Designing a minibinder against a YezG family immunity protein

The target is a YezG family immunity protein from the Streptococcus anginosus group, or possibly one domain of it.

Target sequence: MTTVEGQIQIKIEQLLNKINESIPVHWDELYVNIEMNNDGGTVYFFFKRTDEIQFHYSVSIPKEFEISNQIFRAYYREQFNIGREFWFLFKENGLAEWSNAIISYVQGRMNLSFDYTPWLNSDFGPTDRLYYFMYQYLKYSPISDEEKEKFSQMKKFQEQFND

Starting binder sequence: MSRPFPKFLRVRFPNPEEADRFRDVFLEMVRSLARRRGITGVTRSDIVSEEVTDEDGTKYTDYRYR

Predicted starting complex, target first:
Amino acid sequence: MTTVEGQIQIKIEQLLNKINESIPVHWDELYVNIEMNNDGGTVYFFFKRTDEIQFHYSVSIPKEFEISNQIFRAYYREQFNIGREFWFLFKENGLAEWSNAIISYVQGRMNLSFDYTPWLNSDFGPTDRLYYFMYQYLKYSPISDEEKEKFSQMKKFQEQFND
Amino acid sequence: MSRPFPKFLRVRFPNPEEADRFRDVFLEMVRSLARRRGITGVTRSDIVSEEVTDEDGTKYTDYRYR
């Protein structure tokens, strides 16, 4: 009989394996965002190729690496389904219901961060949320005073829901 | 490409009552690796944890295999 803790471990491993299968090059850093609510969500990631400094956005893989959109969409569906099962695992077992689970994997070190901010039900749209993720985790710097103010507003909003 | 497998887990925003849960999550990760190597006998006491606060005041729990 598999414990809840074992099921959590299995889902994380399954997700990272499916993400790894979708990356057509060697990589040494991976950052995954699992964003969910009752109505749906998304799973996306960024990776850094071995010996490079730039991050690659998962949605850009077909264009940047000439992978068919059909193949990429199949990977996305599998990754999304695992992320959705991971989210339901918390909900169905009475665990704290996060809106985002952020997984990074760097040199054999895993970081797992939960965010309880209701991003999907907020006034912050998907582009704002994507760039805020890049700001928080990928060292993205705001390029304008407007973007600096947006990130400041998002940080204050986030702080209302997280300790 | 080899499957990534963690040797270290850091968790942010666990509710304090969940700290023992994520020790057991990491224990299962280590047991999975050990099993593939034919190693048995990994127990909870083989997992070391530490609470860490970063410069922004964010609190984490770090788990390592001893």

Every structure and binding outcome described here is computed, and none is measured.

1. The first variant is Phe8→Val + Leu9→His + Arg10→Glu, in the binder's first strand. Phe8 touches target Arg109, Leu9 touches Met110, and Arg10 touches Asn111, while this stretch of backbone hydrogen-bonds to Met110 and Leu112. Against the parent sequence, the best design so far, these edits sharply lower predicted affinity. No reliable bound structure emerges. They may disrupt the pairing of binder and target strands, but their individual effects are unknown.

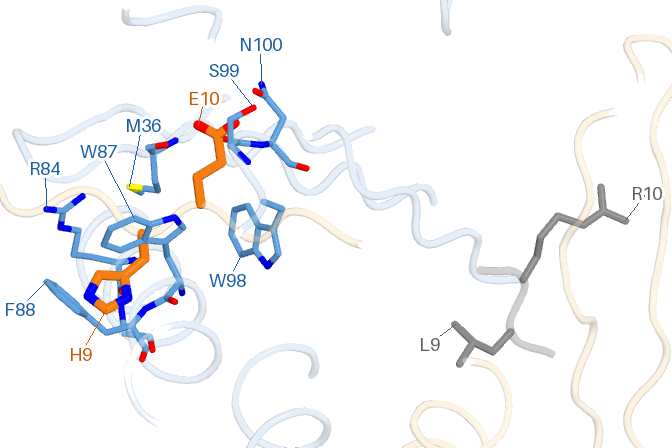
Arg10→Glu and Leu9→His are laid onto the parent's pose near target Trp98, Ser99 and Asn100, with old side chains gray, new ones orange and target residues blue. Each close-up shows one of several predicted models, with close polar atoms joined by dashes; some don't hold up in repeat predictions, and the text doesn't count them.

2. In Arg12→Gln + Asp24→Ala + Arg64→Asn, strand residue Arg12 touches target Ser113 and pairs with the backbone of Leu112 and Phe114. Helix residue Asp24 and third-strand Arg64 sit near like charges, target Glu5 and Arg109 respectively. The substitutions reduce predicted affinity. Removing repulsion might seem helpful, but the pose becomes uncertain and no contacts explain the loss.

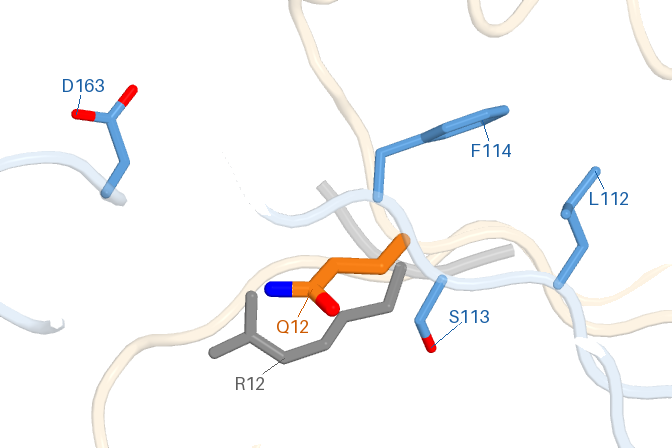
Arg12→Gln is shown with target Leu112, Ser113, Phe114 and Asp163.

3. Next comes Phe13→Tyr + Arg21→Leu + Arg36→Asn. Loop residue Phe13 rests against target Phe114. In the helix, Arg21 touches target Leu95 and forms a salt bridge with Glu5, and Arg36 forms one with Glu13. The predicted binding outlook is positive, and all three edits enter the parent sequence. Tyr13 meets target Asn162, Leu21 touches Glu5, Ile8 and Leu95, and Asn36 has no lasting contact. The gain comes despite the lost salt bridges and cannot be assigned to one edit.

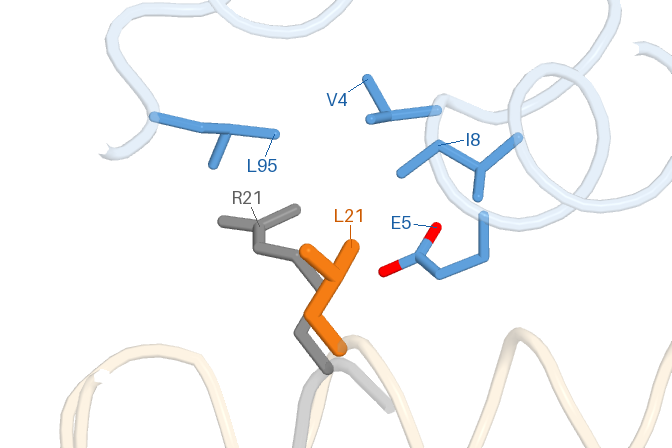
Arg21→Leu is shown with target Val4, Glu5, Ile8 and Leu95.

4. Pro4→Leu + Glu28→His changes a loop proline that only grazes target Tyr105 and a helix glutamate lying against target Gly6 and Gln9. Grafting the pair onto the parent sequence improves its predicted grip, and both are kept. Leu4 reaches target Asn20, Trp27 and Tyr105, and its backbone hydrogen-bonds to Tyr105. His28 adds a contact with target Glu5. Fuller coverage of the aromatic patch and less negative charge near Glu5 may each help.

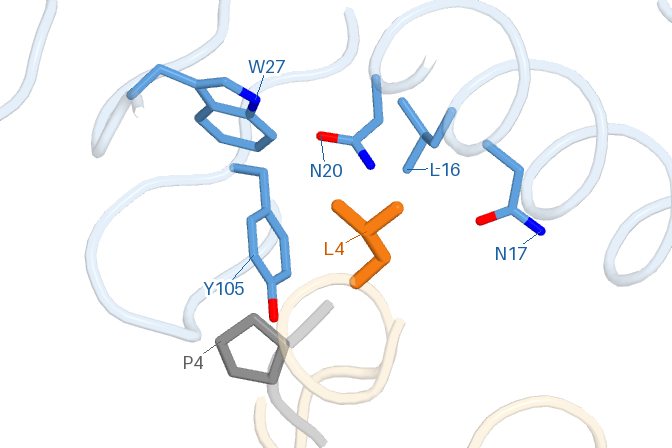
Pro4→Leu is shown with the old binder laid onto the new pose, beside target Leu16, Asn20, Trp27 and Tyr105.

5. The variant is Arg12→Asp + Tyr13→Asn + Met29→Phe. Arg12 pairs with the target strand beside Ser113, Tyr13 now models against target Phe114, and helix residue Met29 touches target Gln9, Ile12 and Met110. The complex is predicted to be tighter, and this becomes the parent sequence. Asp12 keeps the pairing and hydrogen-bonds to Ser113. Asn13 hydrogen-bonds to target Asn162 and the Phe114 backbone, while its own backbone bonds to Tyr116. Phe29 keeps methionine's partners. Binder Lys7 and Phe8 also gain backbone bonds to target Gly108, and Asn15 to Tyr116. The strand seems better secured at both ends, though the edits share the credit.

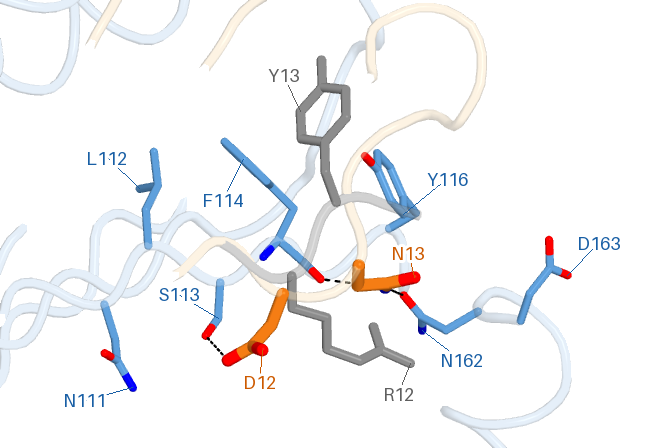
Arg12→Asp and Tyr13→Asn are shown with target Ser113, Phe114, Tyr116 and Asn162.

6. Phe29→Glu replaces the ring lying against target Gln9, Ile12 and Met110. With the parent sequence as the baseline, it greatly lowers predicted affinity. The binder no longer docks convincingly. A carboxylate beside Ile12 and Met110 would probably give up water without finding a charged partner.

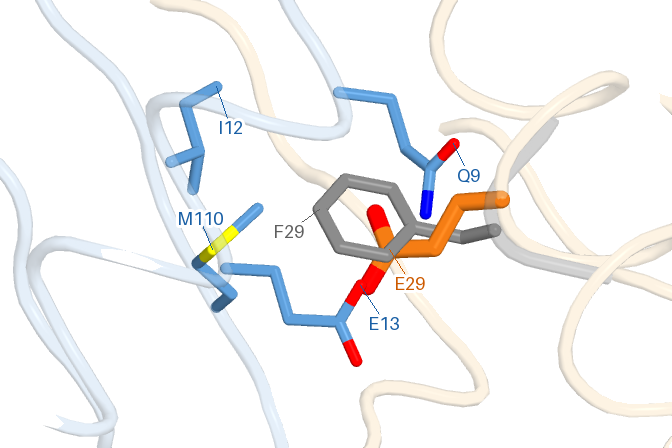
Phe29→Glu is shown with target Gln9, Ile12, Glu13 and Met110.

7. Leu4→Phe + Leu9→Lys + Glu18→Tyr touches loop, strand and helix. Leu4 contacts target Leu16, Trp27 and Tyr105, and Leu9 contacts Met110. Glu18 lies against target Leu95 and hydrogen-bonds to the Ala96 backbone. The substitutions strongly reduce predicted affinity, leaving no trustworthy pose. Crowding at position 4, charge beside Met110 and loss of the Glu18 bond are all possible causes.

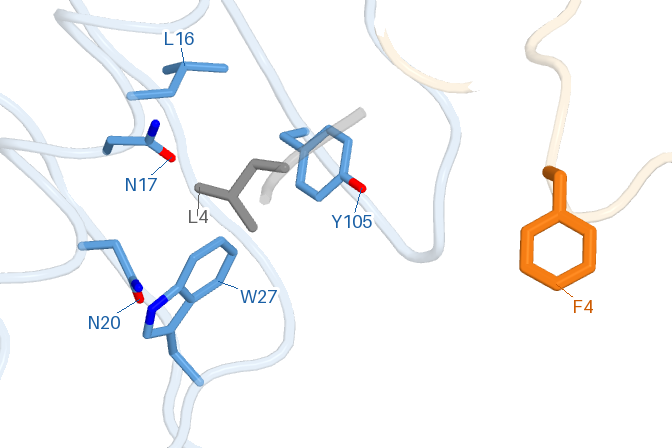
Leu4→Phe is laid onto the parent's pose beside target Leu16, Asn20, Trp27 and Tyr105.

8. Leu21→Arg restores the starting residue where leucine touches target Glu5 and Ile8. The predicted binding outlook is positive, and the parent sequence takes the edit. Arg21 regains its salt bridge with Glu5 and touches target Leu95, apparently outweighing small losses elsewhere. Arginine suits the site, offering a greasy stem and a charged tip. This suggests that Leu21 was a passenger in variant 3: a successful group can contain an unhelpful edit.

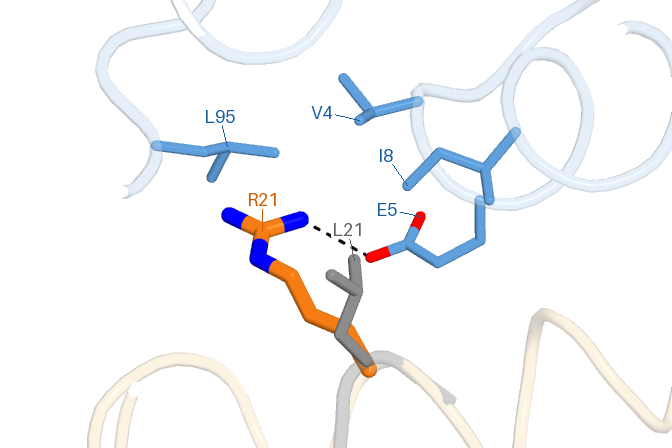
Leu21→Arg is shown with target Val4, Glu5, Ile8 and Leu95.

9. In Leu4→Ala + Leu9→Gln + Arg10→Lys, Leu4 covers target Leu16, Trp27 and Tyr105, Leu9 touches Met110, and Arg10 pairs with the target strand beside Asn111. Grafting these edits onto the parent sequence greatly loosens its predicted grip. The bound position cannot be placed with confidence. Every variant with a polar residue at position 9 has now fared badly, suggesting a need for hydrophobic contact with Met110, although other edits always came along.

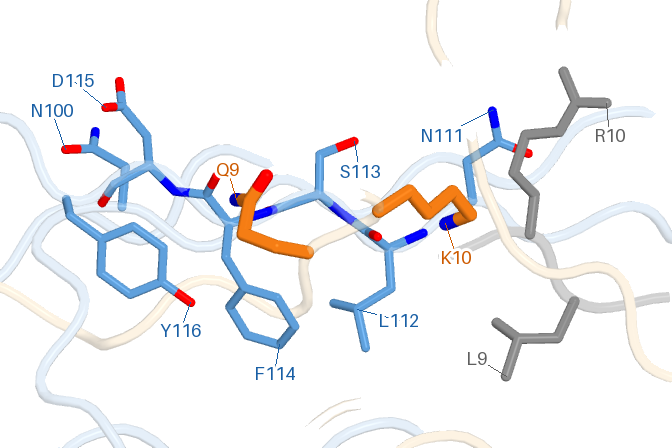
Arg10→Lys and Leu9→Gln are laid onto the parent's pose near target Asn111, Leu112, Ser113 and Phe114.

10. Ser32→Lys lengthens a helix residue that only brushes target Gln9 and Glu13. The complex is predicted to be looser than with the parent sequence. Lys32 forms a salt bridge with Glu13, but binder Asp12 and Asn13 lose backbone-linked hydrogen bonds to target Phe114, and Asn13 also to Tyr116. In this background, the new ion pair seems to come at the expense of the strand's far end.

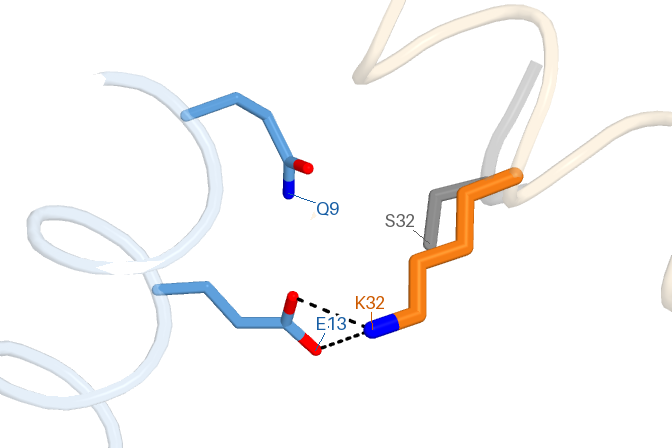
Ser32→Lys is shown with target Gln9 and Glu13.

11. Ser45→Asp + Thr53→Val changes a loop residue and a second-strand residue, neither in regular contact with the target. Relative to the parent sequence, the pair lowers predicted affinity. Both positions stay clear of the target, yet binder Asn13 loses its backbone bond to target Tyr116. The local contacts do not explain this.

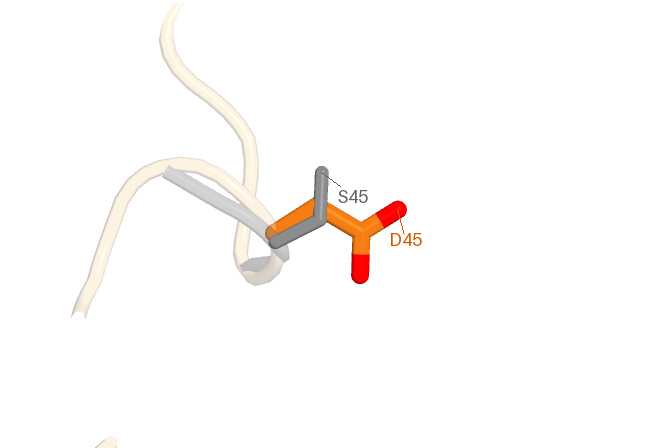
Ser45→Asp is shown with no target residue close enough to draw.

12. Pro14→Ile alters the loop after the first strand, where proline lightly touches target Phe114 and Tyr116. The substitution sharply reduces predicted affinity. Ile14 rests against Phe114, but binder Asn13 and Asn15 both lose their backbone bonds to Tyr116. Proline's ring restricts the backbone and probably holds its neighbors in place for those bonds.

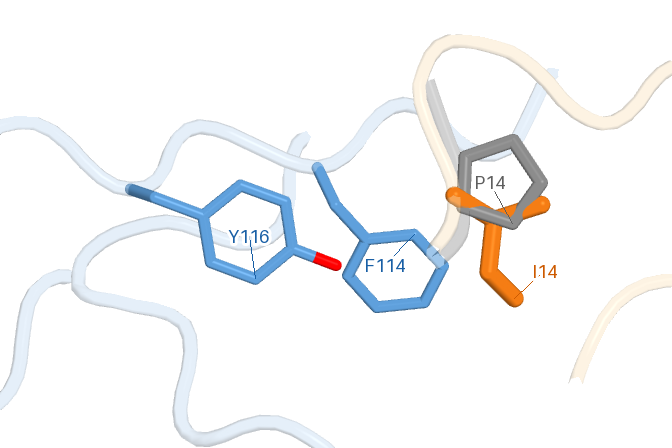
Pro14→Ile is shown with target Phe114 and Tyr116.

13. Glu18→Met replaces a helix residue that touches target Leu95 and Ala96 and hydrogen-bonds to the Ala96 backbone. The predicted binding outlook is strongly negative. Met18 contacts target Phe90 and Leu95, but the hydrogen bond is gone. Even among hydrophobic side chains, an exposed backbone group can need a polar partner, and glutamate appears to supply it.

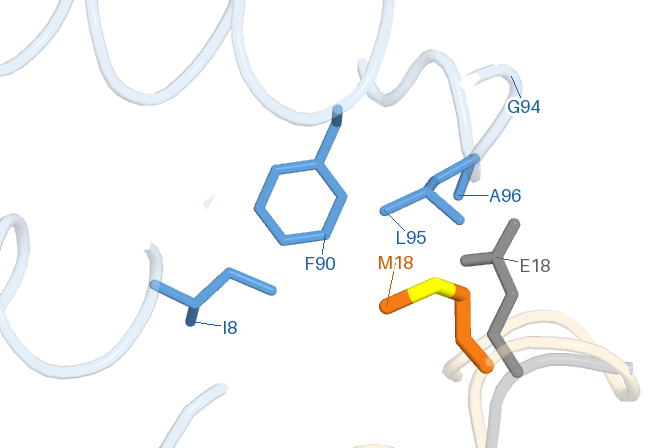
Glu18→Met is shown with target Phe90, Leu95 and Ala96.

14. Arg10→His changes the strand residue that lies against target Asn111 and pairs with Met110 and Leu112. Grafting it onto the parent sequence loosens the predicted grip. His10 preserves all these interactions, and binder Asp62 even gains a salt bridge with target Arg109. The contacts leave the loss unexplained.

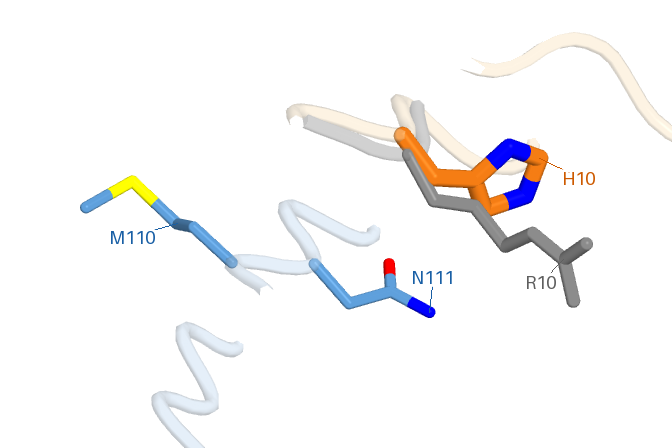
Arg10→His is shown with target Met110 and Asn111.

15. In Phe5→Trp + Phe29→Tyr, loop residue Phe5 bonds through its backbone to target Tyr105, and Phe29 touches Gln9, Ile12 and Met110. The complex is predicted to be much looser. Trp5 loses that bond and only skims target Glu13 and Tyr105. Tyr29 keeps the ring's contacts and adds a hydrogen bond to the Glu13 backbone. Extra bulk at either site, or a hydroxyl in a largely nonpolar one, may be responsible.

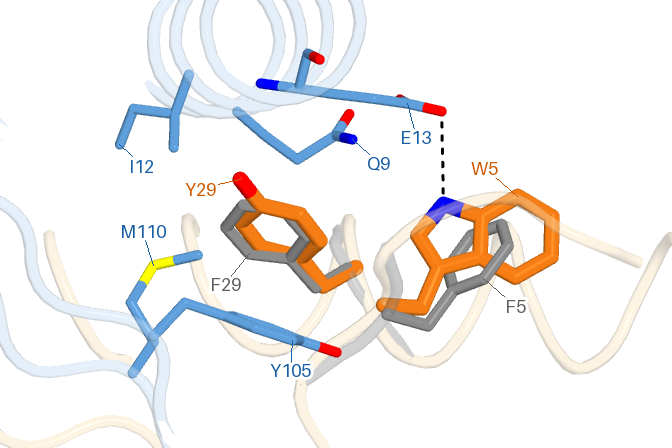
Phe29→Tyr and Phe5→Trp are shown with target Gln9, Ile12, Glu13, Tyr105 and Met110.

16. Phe5→Leu + Ser32→Lys changes the residue whose backbone bonds to target Tyr105 and the serine near target Gln9 and Glu13. With the parent sequence as the baseline, the pair raises predicted affinity, and both edits are carried forward. Leu5 rests against Glu13, Lys32 forms a salt bridge with it, and binder Arg3 now supplies a backbone bond to Tyr105. Lys32 alone was unfavorable in the same parent, so Leu5 makes the difference, perhaps by leaving more room around Glu13. Whether Leu5 needs Lys32 is untested.

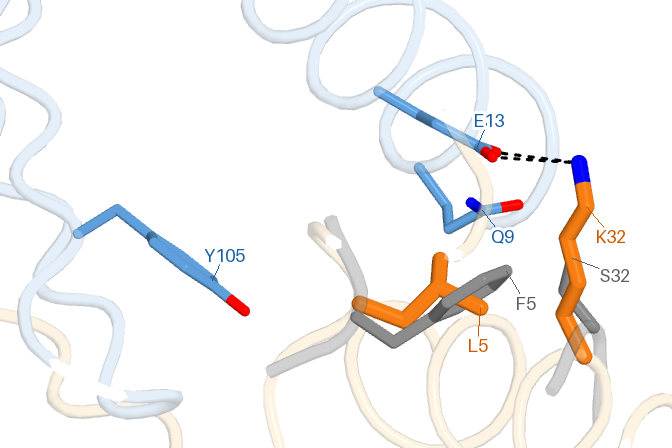
Phe5→Leu and Ser32→Lys are shown with target Gln9, Glu13 and Tyr105.

17. In Phe8→Tyr + Phe29→Val, Phe8 lies against target Arg109 and pairs with the Met110 backbone, while Phe29 touches Gln9, Ile12 and Met110. The substitutions greatly reduce predicted affinity, and no dependable complex forms in the model. Valine may be too short to fill the space left by Phe29, though Tyr8 could also contribute.

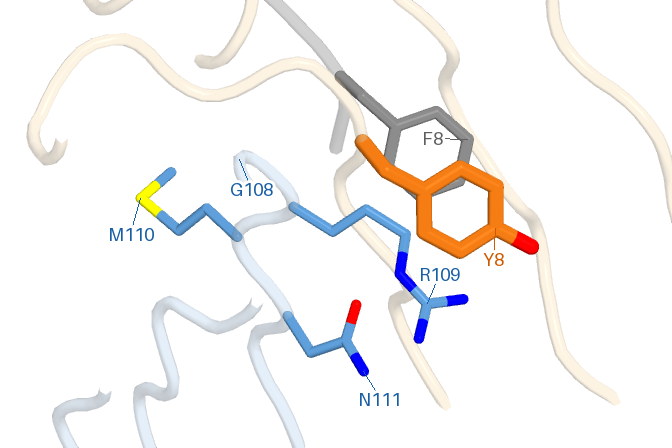
Phe8→Tyr is shown with target Gly108, Arg109, Met110 and Asn111.

18. Asn13→Val replaces the loop residue that hydrogen-bonds to target Phe114, Tyr116 and Asn162. The predicted binding outlook is strongly negative. Val13 makes no consistent contact, and binder Pro14 and Asn15 lose their contacts with target Phe114 and Ala96. Valine has no side-chain hydrogen-bonding groups, and its branched shape may also distort the loop.

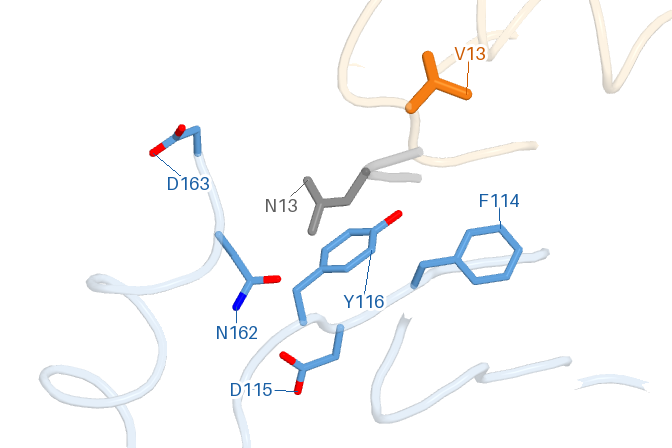
Asn13→Val is shown with target Phe114, Tyr116 and Asn162.

The best design is variant 16, with a confidently modelled interface and far better predicted binding than the start. It carries Pro4→Leu + Phe5→Leu + Arg12→Asp + Phe13→Asn + Glu28→His + Met29→Phe + Ser32→Lys + Arg36→Asn.

Final binder sequence: MSRLLPKFLRVDNPNPEEADRFRDVFLHFVRKLARNRGITGVTRSDIVSEEVTDEDGTKYTDYRYR

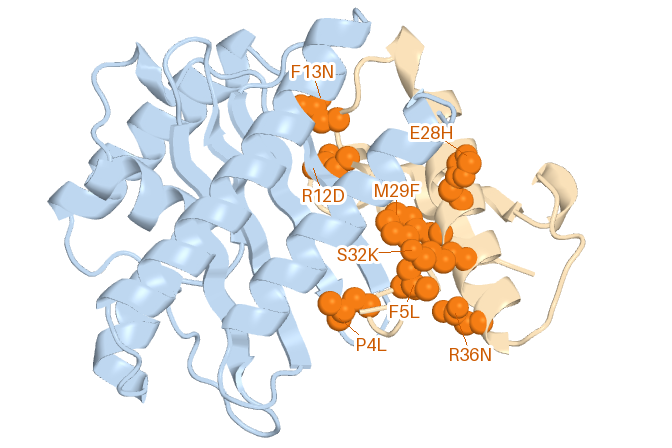
The final complex is shown with the target pale blue, the binder pale orange and the side chains that differ from the start as orange spheres.

The predictions favor a binder whose strand pairs with the target backbone from Gly108 to Phe114 while a helix lies alongside. On the strand, they favor keeping Phe8 against target Arg109, hydrophobic Leu9 against Met110, Arg10 beside Asn111 and Asp12 bonding to Ser113. Ahead of it, leucines suit binder positions 4 and 5, the first covering target Leu16, Trp27 and Tyr105. Beyond it, polar Asn13 and rigid Pro14 appear to secure the bonds to target Phe114 and Tyr116.

On the helix, the favored pattern is Glu18 bonding to the target Ala96 backbone, Arg21 pairing with Glu5, His28 beside Gln9, and a large nonpolar Phe29 against Ile12 and Met110. Binder Phe22 and Val25 also supply hydrophobic contact but were never varied. Lys32 against target Glu13 is favored only in company with Leu5.

The predictions argue against charge at binder position 29, against hydrophobic replacements for Asn13, Pro14 or Glu18, and, less certainly, against polar residues at position 9. They also suggest that a new side-chain contact seldom repays the loss of hydrogen bonds to this target's backbone.